# Side-chain swaps in a minibinder for a Streptosporangiales ATP-binding protein

The target, an ATP-binding protein from Streptosporangiales: MSTLLTKPFTIQEITPLRRAVARHASTSGLAGARLEDFVLAVHESIVNAVEHGGGRGHLKMWSADGLLRVETVDHGPGIPGPYLNDGQPSDTAYAGRGIYLIRRLCDGVDLRTGPAGTTVQITMRLPRRGPRRTSPMKRVRVAANGIHPHAGRFTA

The starting minibinder, 90 residues long: MDERIERVKRAFRLLGFSEESVERMVEIFEEYERAQRENPGFAGRVDPYISSLIHLIADRLRDQGGKNEEAQKILDELLERYPRYRKYLQ

Predicted structure:
Amino acid sequence: MSTLLTKPFTIQEITPLRRAVARHASTSGLAGARLEDFVLAVHESIVNAVEHGGGRGHLKMWSADGLLRVETVDHGPGIPGPYLNDGQPSDTAYAGRGIYLIRRLCDGVDLRTGPAGTTVQITMRLPRRGPRRTSPMKRVRVAANGIHPHAGRFTA
Amino acid sequence: MDERIERVKRAFRLLGFSEESVERMVEIFEEYERAQRENPGFAGRVDPYISSLIHLIADRLRDQGGKNEEAQKILDELLERYPRYRKYLQ
């Protein structure tokens, strides 16, 4: 495990924090569209914490076992109700659009939310060392740790 | 297609974002629009998504030293339309 970044944040730190995440992700081996997608997803998570989490949060970024992870934590009122049952957005889940986007952009997402706050953990597979030609598969399906039992589907 | 997403696509291309990212951006925009039509209670909204894309444009422009005048003009136009999103660029 290699801790890359640990930082509290408010609205004033959104831009420098997002840029720091991008630098660490690039150094860890993400590039191109994978890097762009990851940065957008992390931005959504940071903004959710500021807008729904009482104006502040805490970010931790680390790598382990070929995975790059970011976790954002806030201590706001949490995301209401029905969306906790299976992790899918509901008609009343205000932040559901952000989690939908993160699921579309990243290899995995784990959401925990309640009256004590919200935790979002975003996962990306890192590329292997060195060039290697293997299966023609272009997508990596990663079983996310999931908010709850995940259907095994992450992106189409 | 909404003219907003077309301006964002042009800015992304001017700034060297990958075509894969541009294509995904359009796919997600269309998914949000379809979901809203088919599910009146769907919480997804296009405007917050556009805001997030604005931030990526601003970051890339900063990294390039502001040398892309057309991309800068597009960013300025988007921020005039969505002034509340300026606070995330600080």

The site is mostly helical, with the target's hydrophobic Leu40 and Leu101 set among acidic Glu36 and Asp37 and basic Arg18, Arg19, Arg97 and Arg104. The binder covers it with helices 2 and 3, while its helix 5 reaches the target's Ile14, Val47 and Glu51.

All structures and outcomes here are computed predictions, not assay results. Each trial starts from the best design so far and is judged against it, and only improvements carry forward.

## Trial 1: Ile28 to Glu

Would this helix 2 swap make binding worse or better?

Result: Far worse, by prediction. Ile28 rests against the target's Leu101 and Arg104, whereas the variant finds no reliable binding position. A carboxylate is probably costly to bury beside leucine.

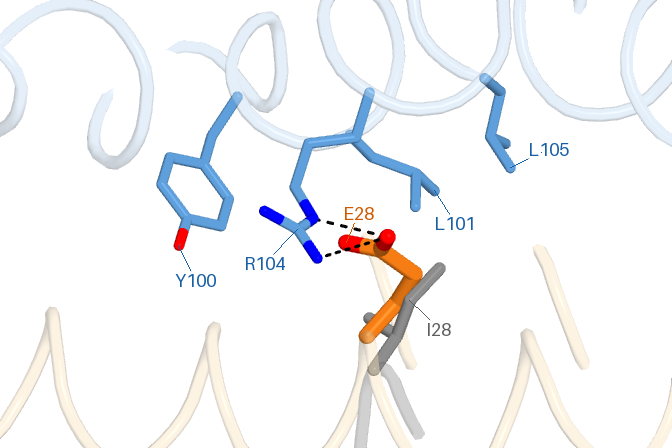
Ile28 (gray) to Glu (orange), with target Tyr100, Leu101, Arg104 and Leu105 in blue. Dashes in these pictures mark polar contacts in a single prediction; the discussion ignores those that don't recur across predictions.

## Trial 2: Arg24 to Met, Tyr32 to Glu, Gly44 to Ser

True or false: these swaps boost affinity?

Result: False; predicted affinity drops sharply. Arg24 forms a salt bridge with target Asp37, Tyr32 meets target Tyr100 and the Arg97 backbone, and loop residue Gly44 grazes that arginine. The variant cannot be placed with confidence, and the blame cannot be divided.

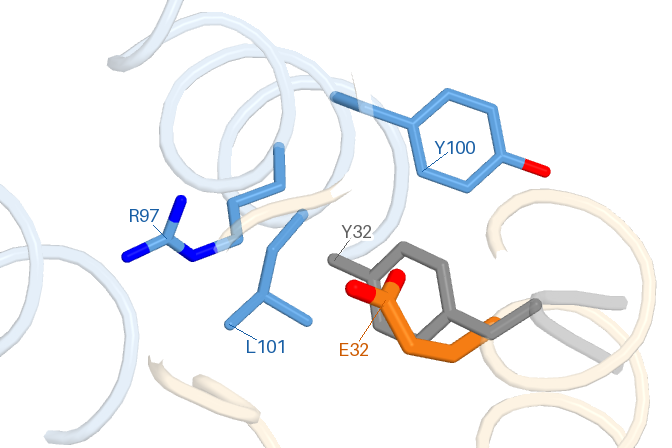
Tyr32 to Glu, overlaid on the earlier pose, with target Arg97, Tyr100 and Leu101.

## Trial 3: Arg24 to Asn, Ile28 to Val, Asp63 to Arg

Tighter or looser binding?

Result: Much looser, as modelled. No convincing complex emerges. Arg24 and Asp63 normally pair with target Asp37 and Arg19, so neutralizing one and reversing the other plausibly hurts, as may trimming Ile28.

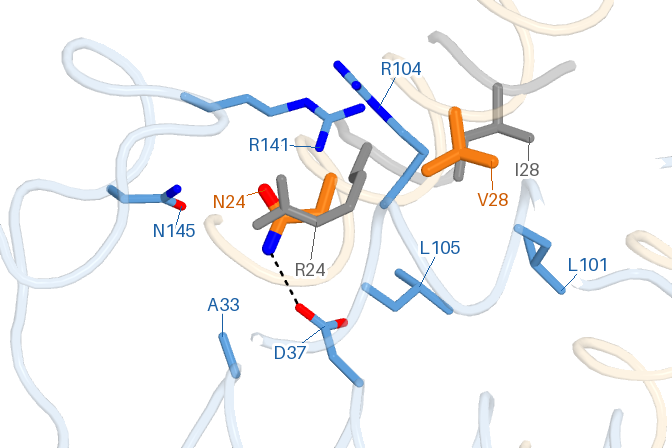
Arg24 to Asn and Ile28 to Val, with target Asp37, Leu101 and Arg104.

## Trial 4: Arg45 to Asp, Leu53 to Ile, His55 to Gln

Could these helix 3 swaps cost the binder some grip?

Result: No, the predicted grip stays about level, so they are not kept. Position 45 loses a faint contact with target Arg97, and Ile53 lets go of target Leu40. Gln55 keeps histidine's packing against target Arg18 and His43 and adds a hydrogen bond to that arginine, perhaps compensating.

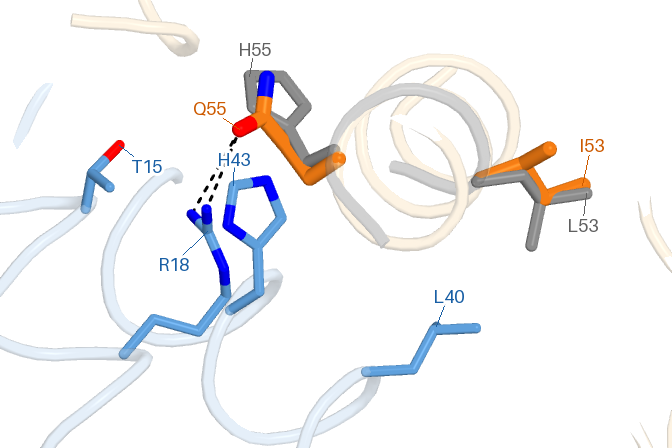
His55 to Gln and Leu53 to Ile, with target Arg18, Leu40 and His43.

## Trial 5: Arg24 to Leu, Glu27 to Asp, Phe42 to Asn

Should we anticipate weaker binding?

Result: Yes, far weaker binding is expected. The variant has no dependable pose. Leucine cannot reproduce Arg24's salt bridge to target Asp37, and the shorter Asp27 may miss Glu27's partner, target Arg104. Loop residue Phe42 only brushes the target beforehand.

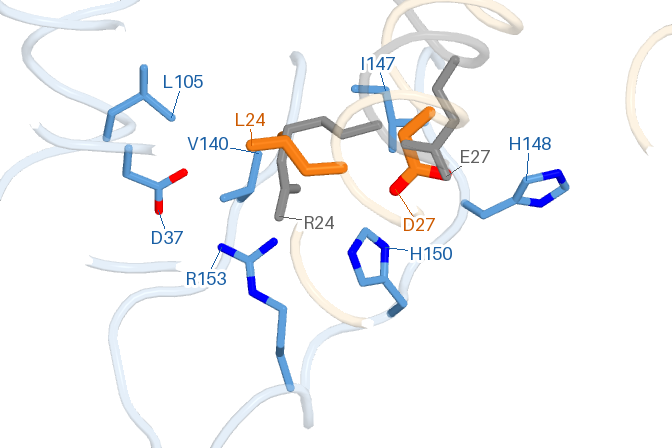
Arg24 to Leu and Glu27 to Asp, with target residues including Asp37 and Leu105.

## Trial 6: Ala35 to Val, Ala43 to Pro, Arg45 to Glu

Would this trio make a worse binder or a better one?

Result: Better, by prediction, and all three carry forward. Neither alanine has a steady partner, but Pro43 nestles against target Tyr83, Thr92 and Gly96, and Val35 skims target Ala95. Glu45 gives up arginine's light touch on target Arg97.

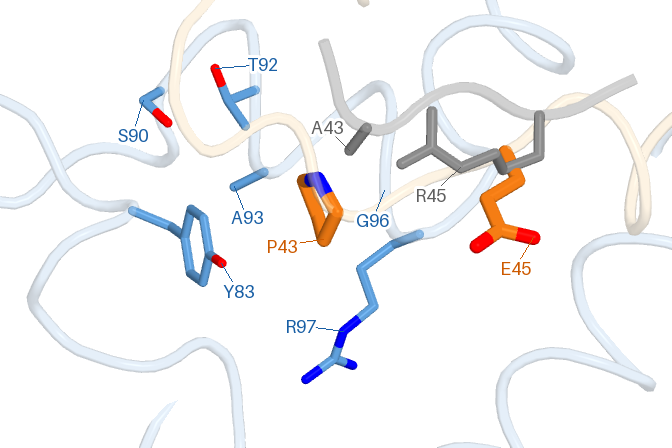
Ala43 to Pro and Arg45 to Glu, with target Tyr83, Thr92, Gly96 and Arg97.

## Trial 7: Pro43 to Ala

True or false: restoring alanine raises affinity?

Result: False; computed affinity falls. The loop's packing against target Tyr83, Thr92 and Gly96 disappears. This isolates a contribution from proline, whose ring probably both supplies surface and stiffens the loop.

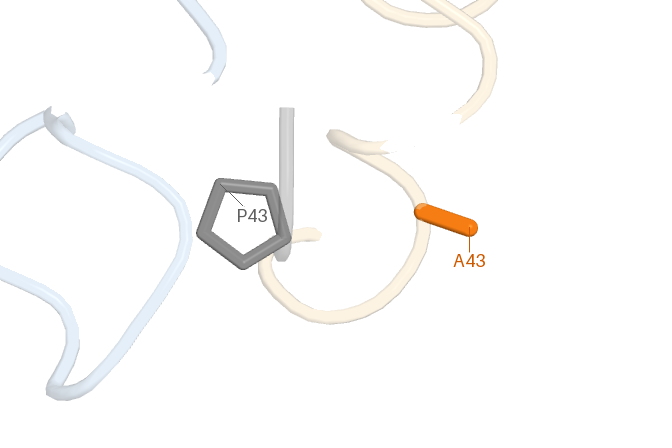
Pro43 to Ala, with the old binder overlaid on the new pose and no target residue near enough to draw.

## Trial 8: Ser52 to Gly

Tighter or looser with glycine in helix 3?

Result: Tighter, as modelled, so Gly52 stays. Serine's hydrogen bond to target Glu44 gives way to slight contact with target Leu40 and His43. Elsewhere, binder Glu31 gains packing against target Arg104 while binder Ile28 loses it. Removing the side chain may let the binder resettle, though the contacts offer no clear explanation.

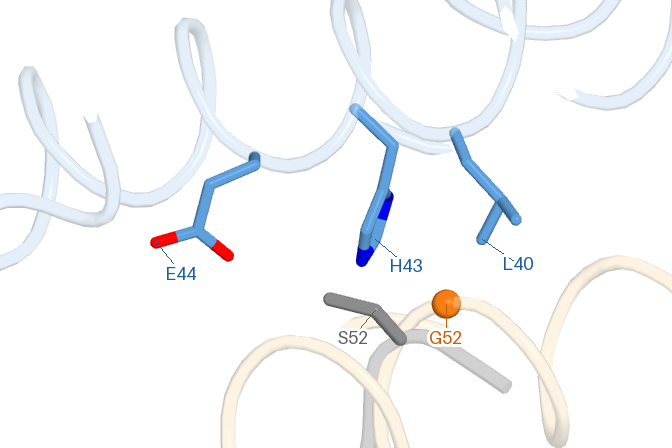
Ser52 to Gly, with target Leu40, His43 and Glu44.

## Trial 9: Phe17 to Asn, Ile28 to His, Leu56 to Trp

Could these swaps loosen the grip?

Result: Yes, the predicted grip loosens greatly. Asn17 retains little of phenylalanine's contact with target Glu36, and Trp56 leaves target Leu40 to hydrogen-bond with that glutamate. His28 presses on target Leu105, but binder Glu27 loses its salt bridge to target Arg104. The new contacts apparently cannot repay the losses.

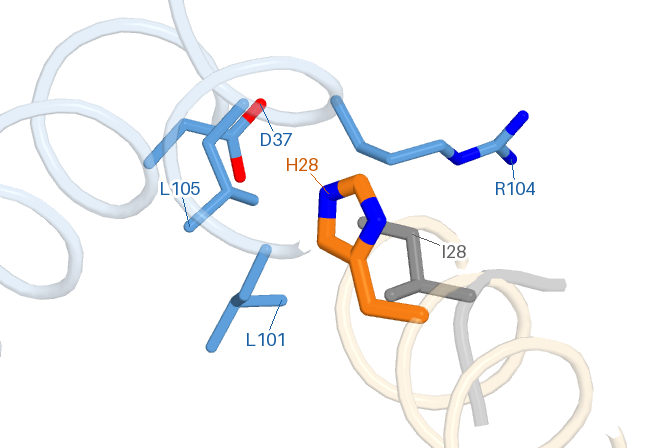
Ile28 to His, with target Asp37, Leu101, Arg104 and Leu105.

## Trial 10: Tyr32 to Val, Val35 to Leu, Gly52 to Ala

Would we expect this variant to bind less well?

Result: Yes, much weaker binding is expected. Val32 loses tyrosine's hold on target Tyr100 and Leu101, while Leu35 and Ala52 largely keep their predecessors' neighbors. The binder shifts, and its Glu27 parts from target Arg104. Added bulk at 35 or 52 might be responsible, but neither is tested alone.

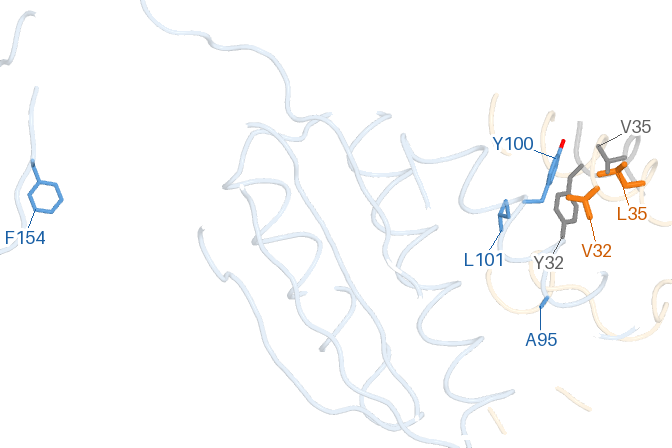
Tyr32 to Val and Val35 to Leu, with target Ala95, Tyr100 and Leu101.

## Trial 11: Asp63 to Glu

Would a longer acid make binding worse or better?

Result: Worse, by prediction. Asp63 pairs with target Arg19; Glu63 finds no lasting partner, and binder Asp59 loses its bridge to the same arginine. With charge unchanged, geometry is the likely cause.

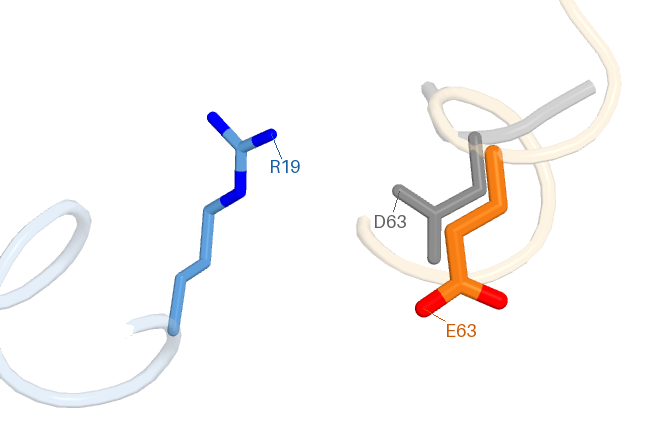
Asp63 to Glu, with target Arg19.

## Trial 12: Ser21 to Val, Phe42 to Leu, Arg60 to Gly

True or false: this combination boosts affinity?

Result: False; modelled affinity plunges. Val21 adds packing but cannot make serine's hydrogen bond to target Glu36, and Gly60 drops a faint contact there. Phe42, by now lying against target Thr92, Ala95 and Tyr100, becomes a leucine that merely grazes target Tyr83. Any of these losses could contribute.

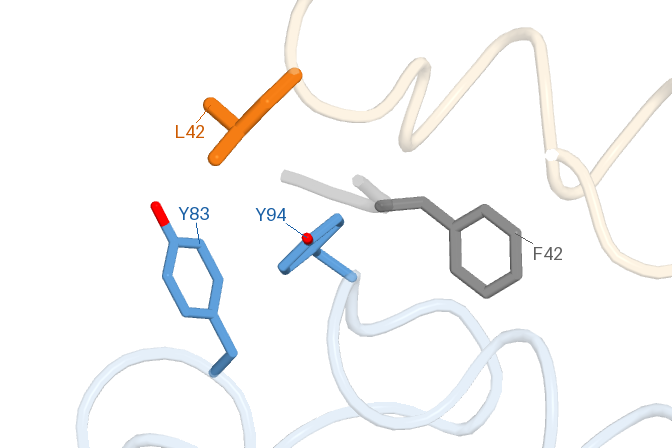
Phe42 to Leu, with the old binder overlaid on the new pose, beside target Tyr83 and Tyr94.

## Trial 13: Glu45 to Leu

Tighter or looser after this helix 3 swap?

Result: Tighter, by prediction, and Leu45 is kept. Glutamate has no steady contact, whereas leucine settles against target Arg97 and Tyr100. The aromatic ring and arginine's hydrocarbon stem probably suit it better than the charged side chains tried here.

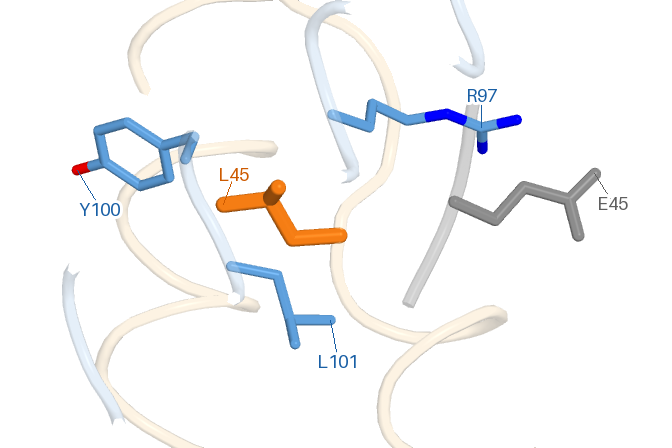
Glu45 to Leu, with the old binder overlaid on the new pose, beside target Arg97, Tyr100 and Leu101.

## Trial 14: Phe17 to Gln, Arg24 to Glu, Tyr88 to Arg

Could the binder lose some grip here?

Result: Yes, a great deal, as computed. No trustworthy pose remains. Glu24 would face target Asp37 with a like charge, Arg88 would bring charge to Tyr88's seat on target Ile14 and Val47, and Gln17 removes the ring beside target Glu36.

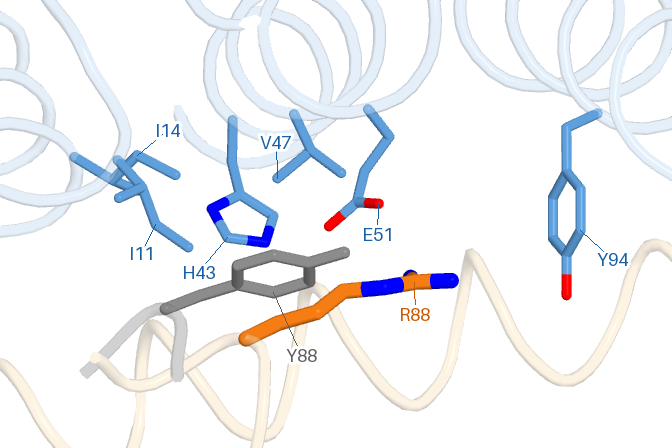
Tyr88 to Arg, overlaid on the earlier pose, with target Ile14, Val47 and Glu51.

## Trial 15: Pro43 to Asp

Should we anticipate weaker binding with aspartate in the loop?

Result: Yes, far weaker binding is predicted. Pro43 now lies against target Ala93 and Arg97, yet aspartate holds on to neither, despite the arginine's opposite charge. As with alanine, losing the ring seems to matter.

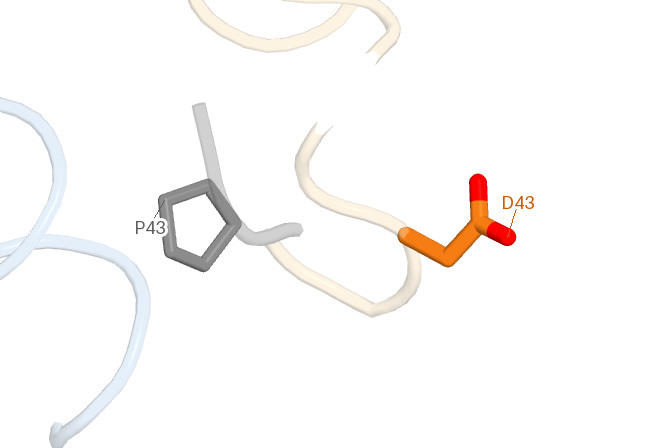
Pro43 to Asp, with the old binder overlaid on the new pose and no target residue near enough to draw.

## Trial 16: Tyr32 to Val, Pro48 to Val, His55 to Gly

Would these swaps leave binding worse or better?

Result: Better, as modelled, and all three stay. Val48 meets target Glu44 where proline met target Leu101, which binder Tyr49 now covers. Val32 and Gly55 shed packing and hydrogen bonds at target Leu101 and His43, respectively, while binder Pro43 gains a backbone hydrogen bond to target Arg97. The overall fit may improve, but no single swap earns the credit.

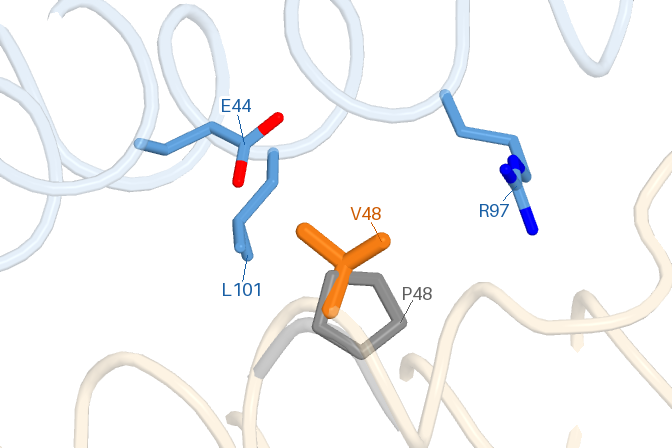
Pro48 to Val, with target Glu44, Arg97 and Leu101.

## What this target wants

Trial 16 gives the best design overall, predicted to bind far better than the start. It carries Val32, Val35, Pro43, Leu45, Val48, Gly52 and Gly55.

Its sequence: MDERIERVKRAFRLLGFSEESVERMVEIFEEVERVQRENPGFPGLVDVYISGLIGLIADRLRDQGGKNEEAQKILDELLERYPRYRKYLQ

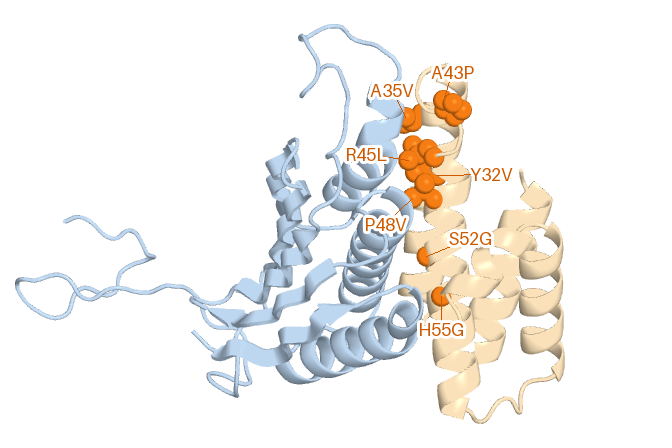
The final complex, with the target pale blue, the binder pale orange and the changed side chains as orange spheres.

Single swaps give the firmest lessons. The predictions favor a binder with nonpolar Ile28 near target Arg104 and Leu105, rigid Pro43 by target Tyr94 and Arg97, and hydrophobic Leu45 against target Tyr100. They also prefer tiny Gly52 and a short acid, Asp63, facing target Arg19.

Grouped swaps and contacts suggest keeping the binder's Arg24 for target Asp37, its Glu27 and Glu31 for target Arg104, and its Ser21 hydroxyl for target Glu36. The binder's aromatic Phe17, Phe42 and Tyr88 and aliphatic Leu56 supply packing.

The predictions disfavor acids at binder positions 28 and 43 and disrupted salt bridges, even when the swap preserves the charge.